# Substitutions in a minibinder against a Planococcaceae RNA pyrophosphohydrolase

A protein surface that mixes nonpolar side chains, exposed backbone and charged groups poses a problem of balance: a binder must cover the nonpolar parts while giving partners to the polar groups it removes from water. The site considered here, on an RNA pyrophosphohydrolase from Planococcaceae, was such a surface, with leucine, methionine and isoleucine lying among lysines and acidic residues where a helix ran beside several strands.

The target sequence, which may be a single domain of the enzyme, was: MMVELRKKVLAYITRGDGPDQQLLVYTMKDHPESGVQVPGGTIDRGELLMDALYREIEEETGILKDDLVLIGKLAKNTYFPRHRDRKYERTIFQLEYKGDGPDQWEHTVTGEGKDQGLELEIRWMRLSDIPDLAEKQDMAIDAL

The starting design, a minibinder of 84 residues, was: QREEELRQALIELEKLLDSSEFEVSMQEEARALIRKYIPDPEQRAIFEGYFPPEGRPLSLLAFTRAVANLEEAFMRALKEAEAQ

The two are predicted to dock like this:
């Protein structure tokens, strides 16, 4: 039995500095059992890593590339989701937010993916308040 | 053609971003890509400016930032070539 590989990007979008630094997270409005998450998703076949990163951020949050400053790659790690014969290879980037948007908003996922139409509740959380994230998405939090 | 060369450069840069390990030699690989795909010396100097002087190592975070900035510069050059 072969394990299916999926390549993913995750975005640690931050604002503020020092002890006040915050991370952008979301929950699924109608599916709170899915937990707290960061923006990200599957890299499409033939798609560049950086294009996937900015595409997923815009689709899931509405934040445009012009409101972000890339800080760099924090990590590349492996995650095995429960109850599936899959392996996620996740590349995690840090970006700083330089926009003037609200502290909390709702966004309907755009694009042509499986998550299109899901309603997300998006907010900034202080790093000290971040819970365990879904699917171990917090594995690189210590690298911030 | 110029467009295809720039696309190939992006593919090679993506391999550097996708690497599981950082080695100082990878900075020289990035410089070699600039020399390979950017023929104009003035433009080379601009692209090489994303890296410190030769021989100074970057941290992993700084290196990946420099490579990502270089990738964005190549993407911009590709879009300009496609518009012509």
């Amino acid at each position: 039995m072969m394990v299916e590989l999926r390549k993913k990007v995750l975005a640690y979008i931050t604002r503020g500095d020092g002890p006040d630094q915050q991370l952008l997270v979301y929950t699924m409005k109608d599916h709170p059992e899915s937990g707290v998450q960061v923006p990200g998703g599957t890299i499409d076949r033939g798609e560049l890593l950086m294009d996937a990163l900015y595409r997923e951020i815009e689709e899931e949050t509405g934040i445009l590339k012009d409101d972000l400053v890339l800080i760099g790659k924090l990590a590349k790690n492996t995650y095995f989701p429960r109850h599936r014969d899959r392996k996620y290879e996740r590349t995690i980037f840090q970006l700083e937010y330089k926009g003037d948007g609200p502290d909390q908003w709702e966004h309907t996922v755009t694009g042509e993916g499986k998550d299109q139409g899901l309603e997300l509740e998006i907010r900034w959380m202080r790093l000290s308040d971040i819970p365990d994230l879904a699917e171990k998405q917090d594995m690189a939090i210590d690298a911030l | 053609q110029r467009e295809e060369e720039l696309r190939q450069a992006l593919i090679e840069l993506e391999k550097l971003l996708d690497s599981s390990e950082f080695e100082v030699s990878m900075q020289e690989e990035a410089r070699a890509l600039i020399r390979k795909y950017i023929p104009d010396p003035e433009q080379r100097a601009i692209f090489e400016g994303y890296f410190p002087p030769e021989g100074r190592p970057l941290s992993l975070l700084a290196f990946t930032r420099a490579v990502a900035n270089l990738e964005e510069a190549f993407m911009r050059a590709l879009k300009e070539a496609e518009a012509q």

All structures and effects described here came from computational prediction, and none was measured. In each round, one or more substitutions were made in the binder, starting from the best design so far, and the variant was compared with that design.

Round 1. The substitution D18K, in the binder's first helix, gave what was expected to be a weaker binder. D18 had formed salt bridges with target K7 and K76, and its backbone had hydrogen-bonded to K76, although it also lay near the like-charged target E89. The variant could not be placed reliably on the target. Repulsion from the lysines probably outweighed any attraction to E89.

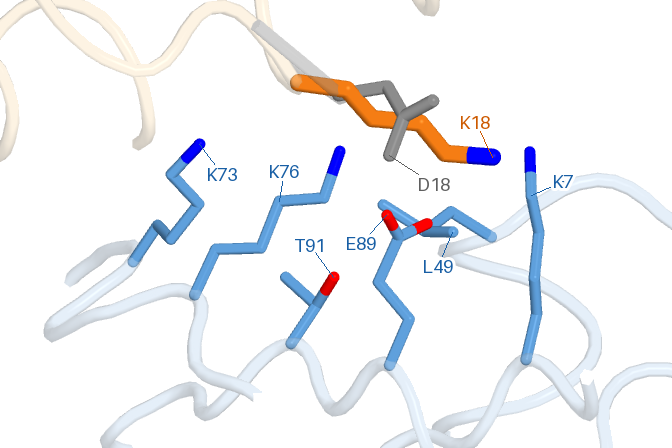
D18K, laid onto the earlier design's pose near target K7, K76 and E89, with the old side chain in gray, the new one in orange and the target's residues in blue. Throughout, dashed lines are the polar contacts of just the one model drawn; the text follows the consensus of the predictions, so the two can differ.

Round 2. With L61E, in the fourth helix, the design was expected to bind more weakly. The leucine had rested against target G72, a strand residue with no side chain to cover its backbone. No dependable complex was predicted with glutamate, which would plausibly be costly to strip of water in a spot that had held a hydrocarbon.

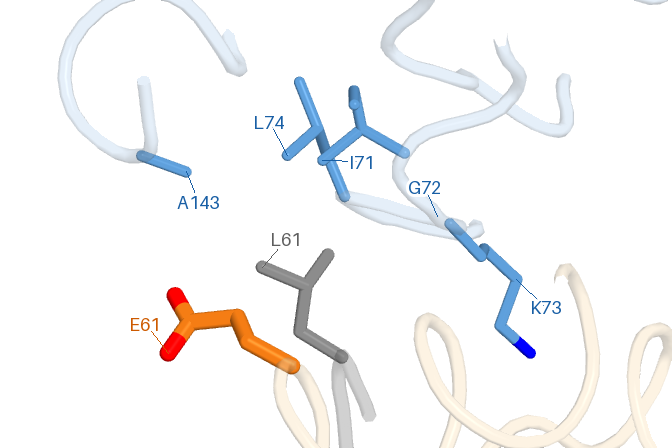
L61E beside target I71, G72, K73 and L74.

Round 3. E72H, farther along the fourth helix, was also expected to make a weaker binder. Binder E72 had formed a salt bridge with K65 in a target loop. The variant's position on the target was uncertain, but histidine is mostly uncharged near neutral pH, so loss of the ion pair was a likely cause.

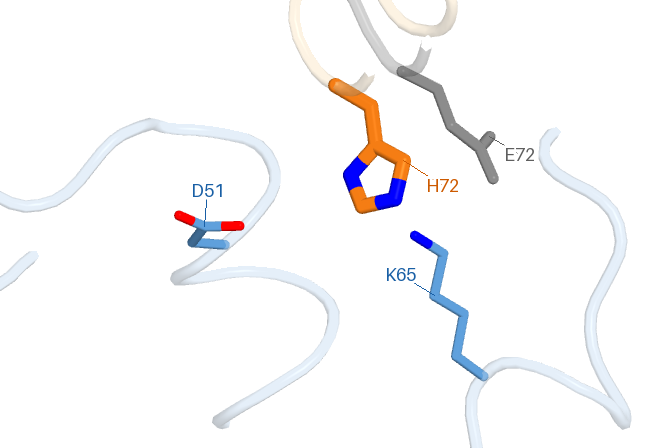
E72H with target D51 and K65.

Round 4. S19Q, A68Y and M75V were introduced together, and a weaker binder was predicted. Binder S19, in the loop after the first helix, had hydrogen-bonded through its backbone to target K73. In the fourth helix, A68 had only grazed target M50 and L70, as M75 had target L48 and D51. Tyrosine may have been too large for the alanine's space, but the model gave no trustworthy arrangement, and the three effects could not be separated.

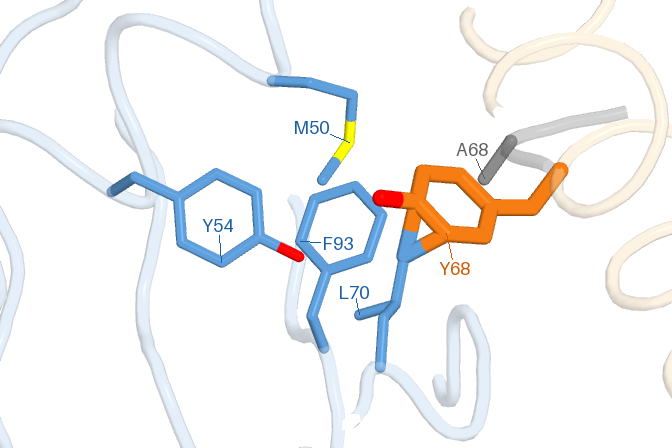
A68Y among target M50, Y54, L70 and F93.

Round 5. The combination of L61I, R65Q and A68K was expected to weaken binding. These positions lined one face of the fourth helix, where L61 had lain against target G72, R65 against target I71, and A68 just within reach of target M50 and L70. Branching, size and charge changed at once, and no single substitution could be blamed for the poorly defined complex.

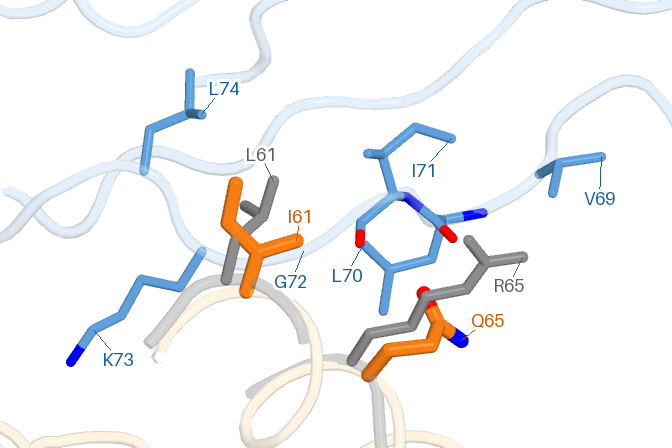
L61I and R65Q, laid onto the earlier design's pose along target residues V69 to L74.

Round 6. A variant carrying L10Q, E14K and E72K was expected to be a weaker binder. In the first helix, L10 had touched target L48, while E14 had packed against target L48 and L49 and hydrogen-bonded to the L49 backbone. Binder E72 had paired with target K65. No clear binding mode emerged. A polar amide beside a leucine, a lost hydrogen bond or a lysine facing a lysine could each have contributed.

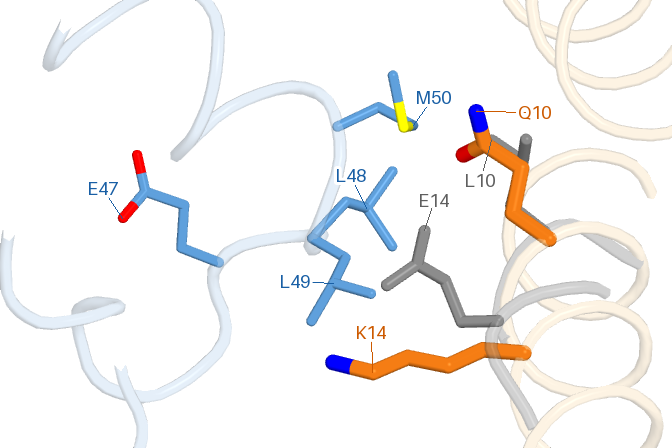
E14K and L10Q, laid onto the earlier design's pose near target E47, L48, L49 and M50.

Round 7. L61V lowered the predicted binding strength. Valine is nonpolar like leucine, but it is shorter and less suited to a helix. It may have failed to reach target G72, although the variant's placement was too uncertain to show this.

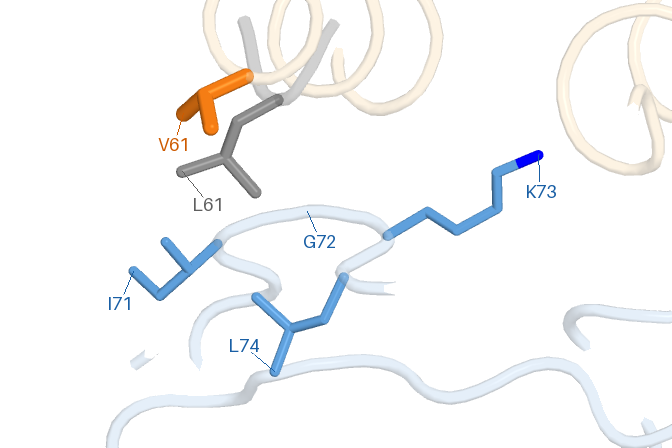
L61V opposite target I71, G72, K73 and L74.

Round 8. D18E was expected to yield a weaker binder. Glutamate kept the charge that had paired with target K7 and K76, yet the model no longer settled on a complex. This suggested that geometry mattered as well as charge: the extra methylene might have carried the carboxylate past the lysines or toward target E89.

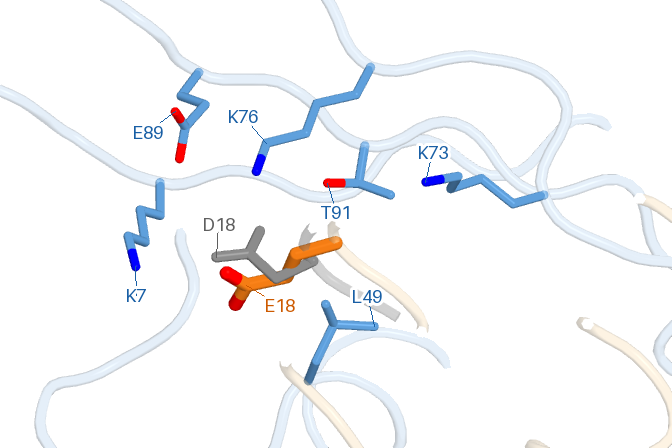
D18E near target K7, L49, K76 and E89.

Round 9. After E14L, the expectation was again a weaker binder, so the starting design remained the best design so far. A leucine could in principle pack against target L48 and L49, but its side chain could not replace the glutamate's hydrogen bond to the L49 backbone. That loss was a reasonable explanation, though there was no reliable structure to confirm it.

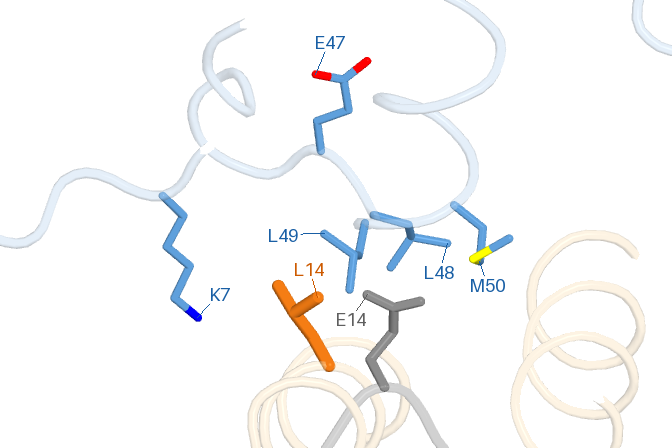
E14L beside target E47, L48, L49 and M50.

Round 10. With E14N, the design was expected to be a much stronger binder, and it became the best design so far. Asparagine kept the contact with target L48 and the hydrogen bond to the backbone of target L49. It no longer packed against L49, but binder D18 now did. The shorter, neutral amide may have satisfied the backbone without burying a charge, while letting the first helix settle more snugly. Taken with round 9, this pointed to a need for a polar group even among leucines.

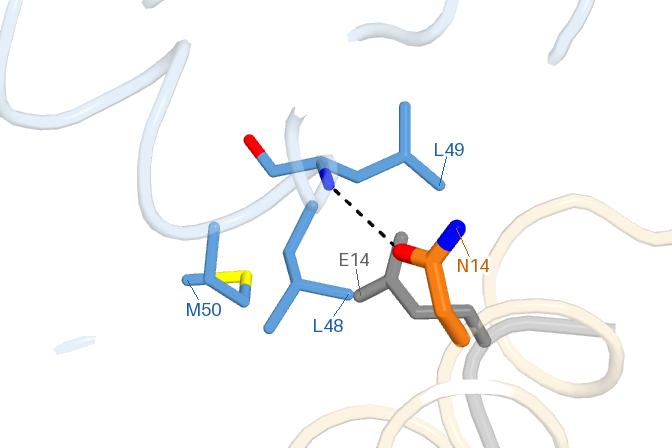
E14N beside target L48, L49 and M50.

Round 11. L61V, now made in the design carrying N14, was expected to give a much weaker binder. In this background L61 touched both I71 and G72 of the target, whereas valine retained only I71. The shorter side chain apparently left the glycine uncovered.

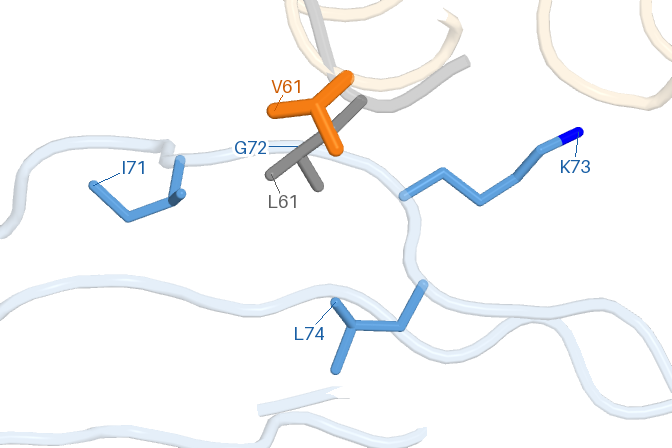
L61V with target I71, G72, K73 and L74.

Round 12. For L61F, the prediction was likewise a much weaker binder. The ring lay against target L74 instead of I71 and G72. Binder T64 gained contact with target G72 but lost its hydrogen bond to the backbone of target K73, and binder A68 lost the packing it had by then acquired against target M50. The bulkier residue seemed to have shifted the fourth helix, at a cost to contacts well beyond its own.

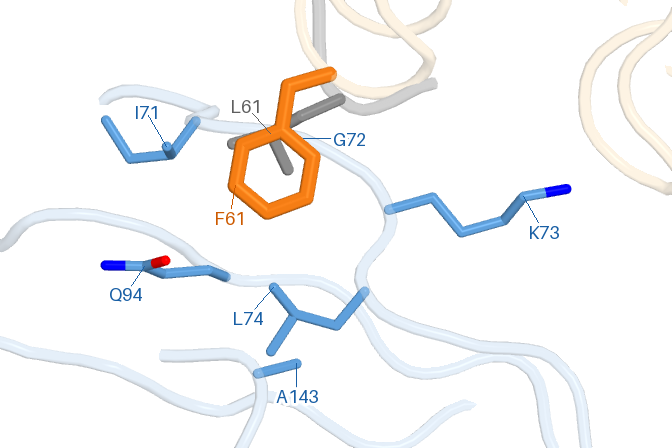
L61F among target I71, G72, L74, Q94 and A143.

Round 13. R65K was expected to produce a weaker binder. Arginine had packed against target I71, whereas lysine only brushed target V69, L70 and I71, and binder A68 again parted from target M50. Since the charge was unchanged, the arginine's value probably lay in its reach and its broad, flat guanidinium group.

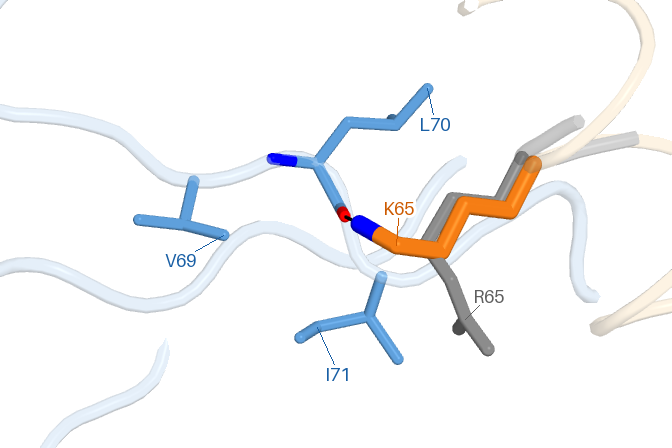
R65K alongside target V69, L70 and I71.

Round 14. Together, N14F, D18H and T64N were expected to make a much weaker binder. They replaced the side chains that had hydrogen-bonded to the target backbone at L49 and K73, along with the carboxylate that had paired with target K7 and K76. The variant had no convincing position on the target. Disruption of these polar contacts was a likely cause, but the share of each substitution was unknown.

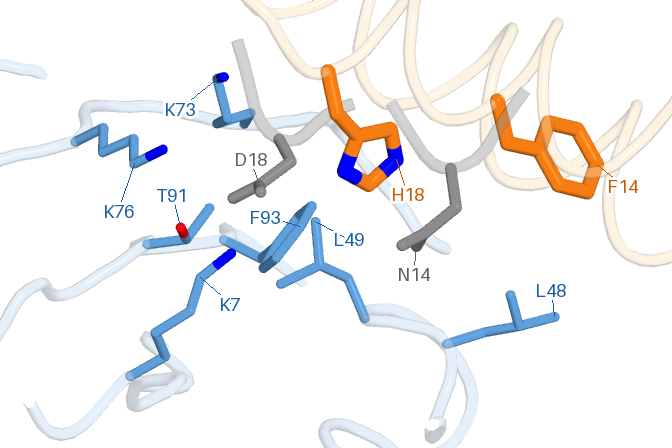
D18H and N14F, laid onto the earlier design's pose near target K7, L48, L49 and K76.

Round 15. The loop substitution S19A was expected to give a stronger binder, and it joined N14 in the best design so far. Residue 19 hydrogen-bonded to target K73 through its backbone both before and after, so the contacts did not explain the gain. They did indicate that this bond had no need of the serine hydroxyl.

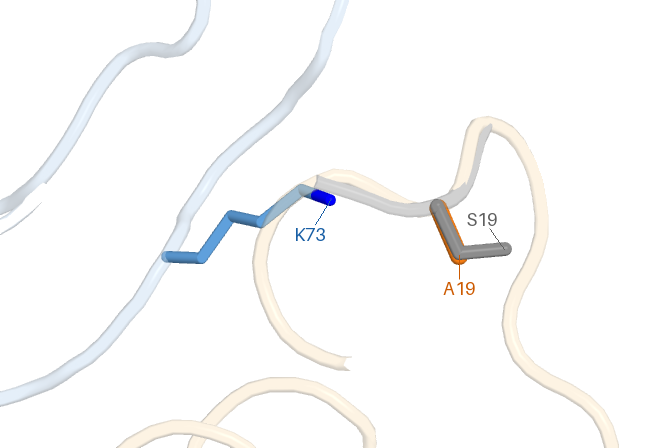
S19A next to target K73.

Round 16. N69K, in the fourth helix, led to a prediction of much weaker binding. Neither asparagine nor lysine made a persistent contact with the target. Nearby, however, binder A68 lost its packing against target M50, and binder E71 came into contact with that methionine. The exchange hinted at a change in how the helix sat, but did not clearly account for so large an effect.

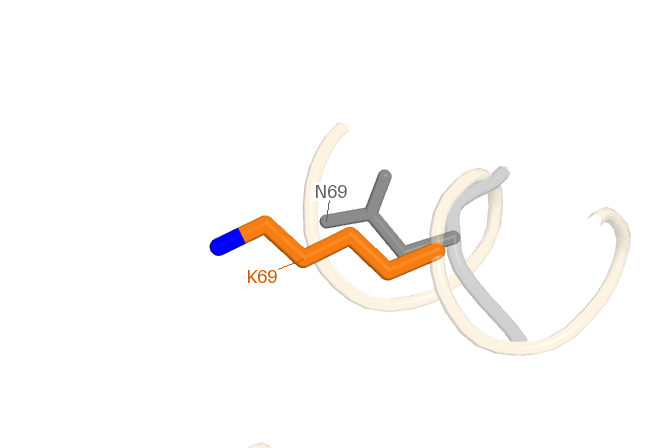
N69K, with no target residue near enough to be drawn.

Round 17. With L17A, in the first helix, a much weaker binder was expected. L17 had packed against target M50 and hydrogen-bonded through its backbone to target K73. Alanine offered the same backbone, yet the complex could no longer be modelled with confidence, which implicated the loss of nonpolar bulk against the methionine.

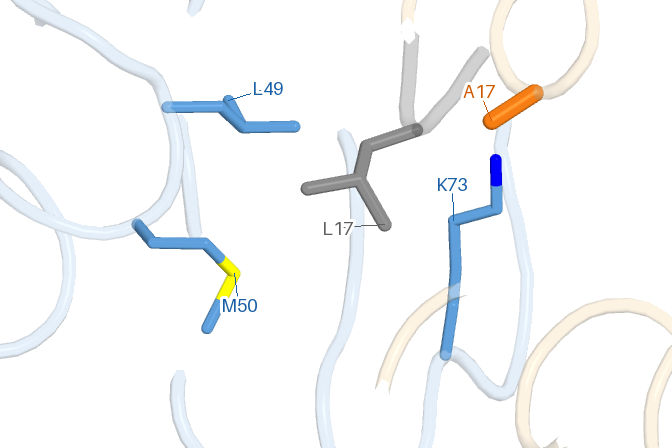
L17A near target L49, M50 and K73.

Round 18. I38T, L61V and T64S in combination were expected to make a stronger binder, and all three were kept. Binder residue 38, in a loop, had no lasting contact with the target in either form. V61 touched target I71 but not G72, while S64 preserved both the packing against target K73 and the hydrogen bond to its backbone. Binder L60 newly packed against K73. Because L61V alone had been unfavorable in rounds 7 and 11, its effect appeared to depend on its surroundings. Smaller side chains at both 61 and 64 may have let L60 approach, but no variant isolated the source of the gain.

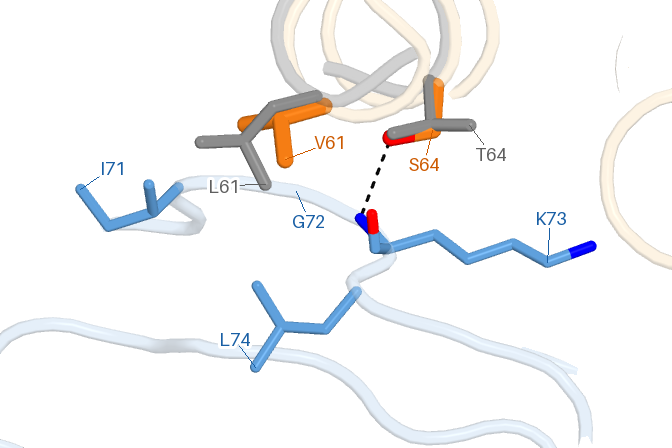
L61V and T64S along target I71, G72, K73 and L74.

The best design overall came from round 18 and carried E14N, S19A, I38T, L61V and T64S. Its interface was predicted with confidence, and it was expected to be a much stronger binder than the starting design.

Its sequence was: QREEELRQALIELNKLLDASEFEVSMQEEARALIRKYTPDPEQRAIFEGYFPPEGRPLSLVAFSRAVANLEEAFMRALKEAEAQ

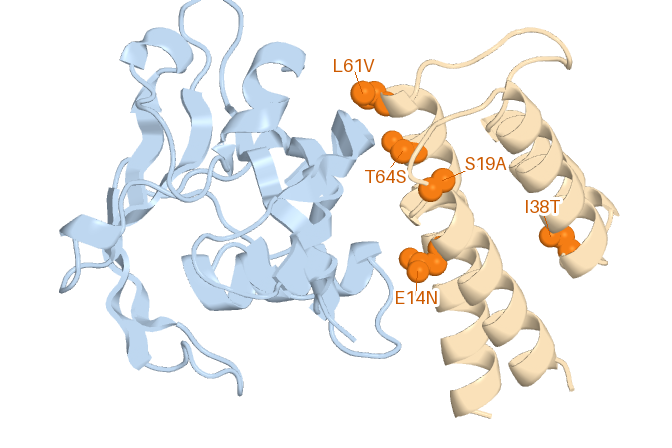
The whole final complex, with the target in pale blue, the binder in pale orange and the side chains that differ from the start as orange spheres.

For this target, the predictions favored an interface carried by the binder's first and fourth helices. On the first, they favored a short, neutral hydrogen-bonding side chain, asparagine, at position 14 to meet the backbone of target L49, a leucine at 17 against target M50, and an aspartate at 18 to pair with target K7 and K76. Binder L10 covered target L48, though it was never varied alone. At position 19, where the backbone made the contact, alanine was preferred to serine.

On the fourth helix, the predictions favored arginine at 65 against target I71 and an acidic side chain at 72 opposite target K65. The best design also kept a small hydroxyl-bearing residue at 64 for the backbone of target K73, an alanine at 68 against target M50, and a glutamate at 71 against target L48. Position 61 suited a medium-sized aliphatic side chain: leucine, or valine in the company of A19, T38 and S64.

The predictions disfavored reversing the charge or lengthening the side chain at 18, placing leucine at 14, truncating 17, putting an acidic or aromatic group at 61, introducing lysine at 65 or 69, and removing the negative charge at 72. Even conservative substitutions lowered the predicted affinity, so matching the target's charge and polarity appeared to help only when the side chain also had a suitable length and shape.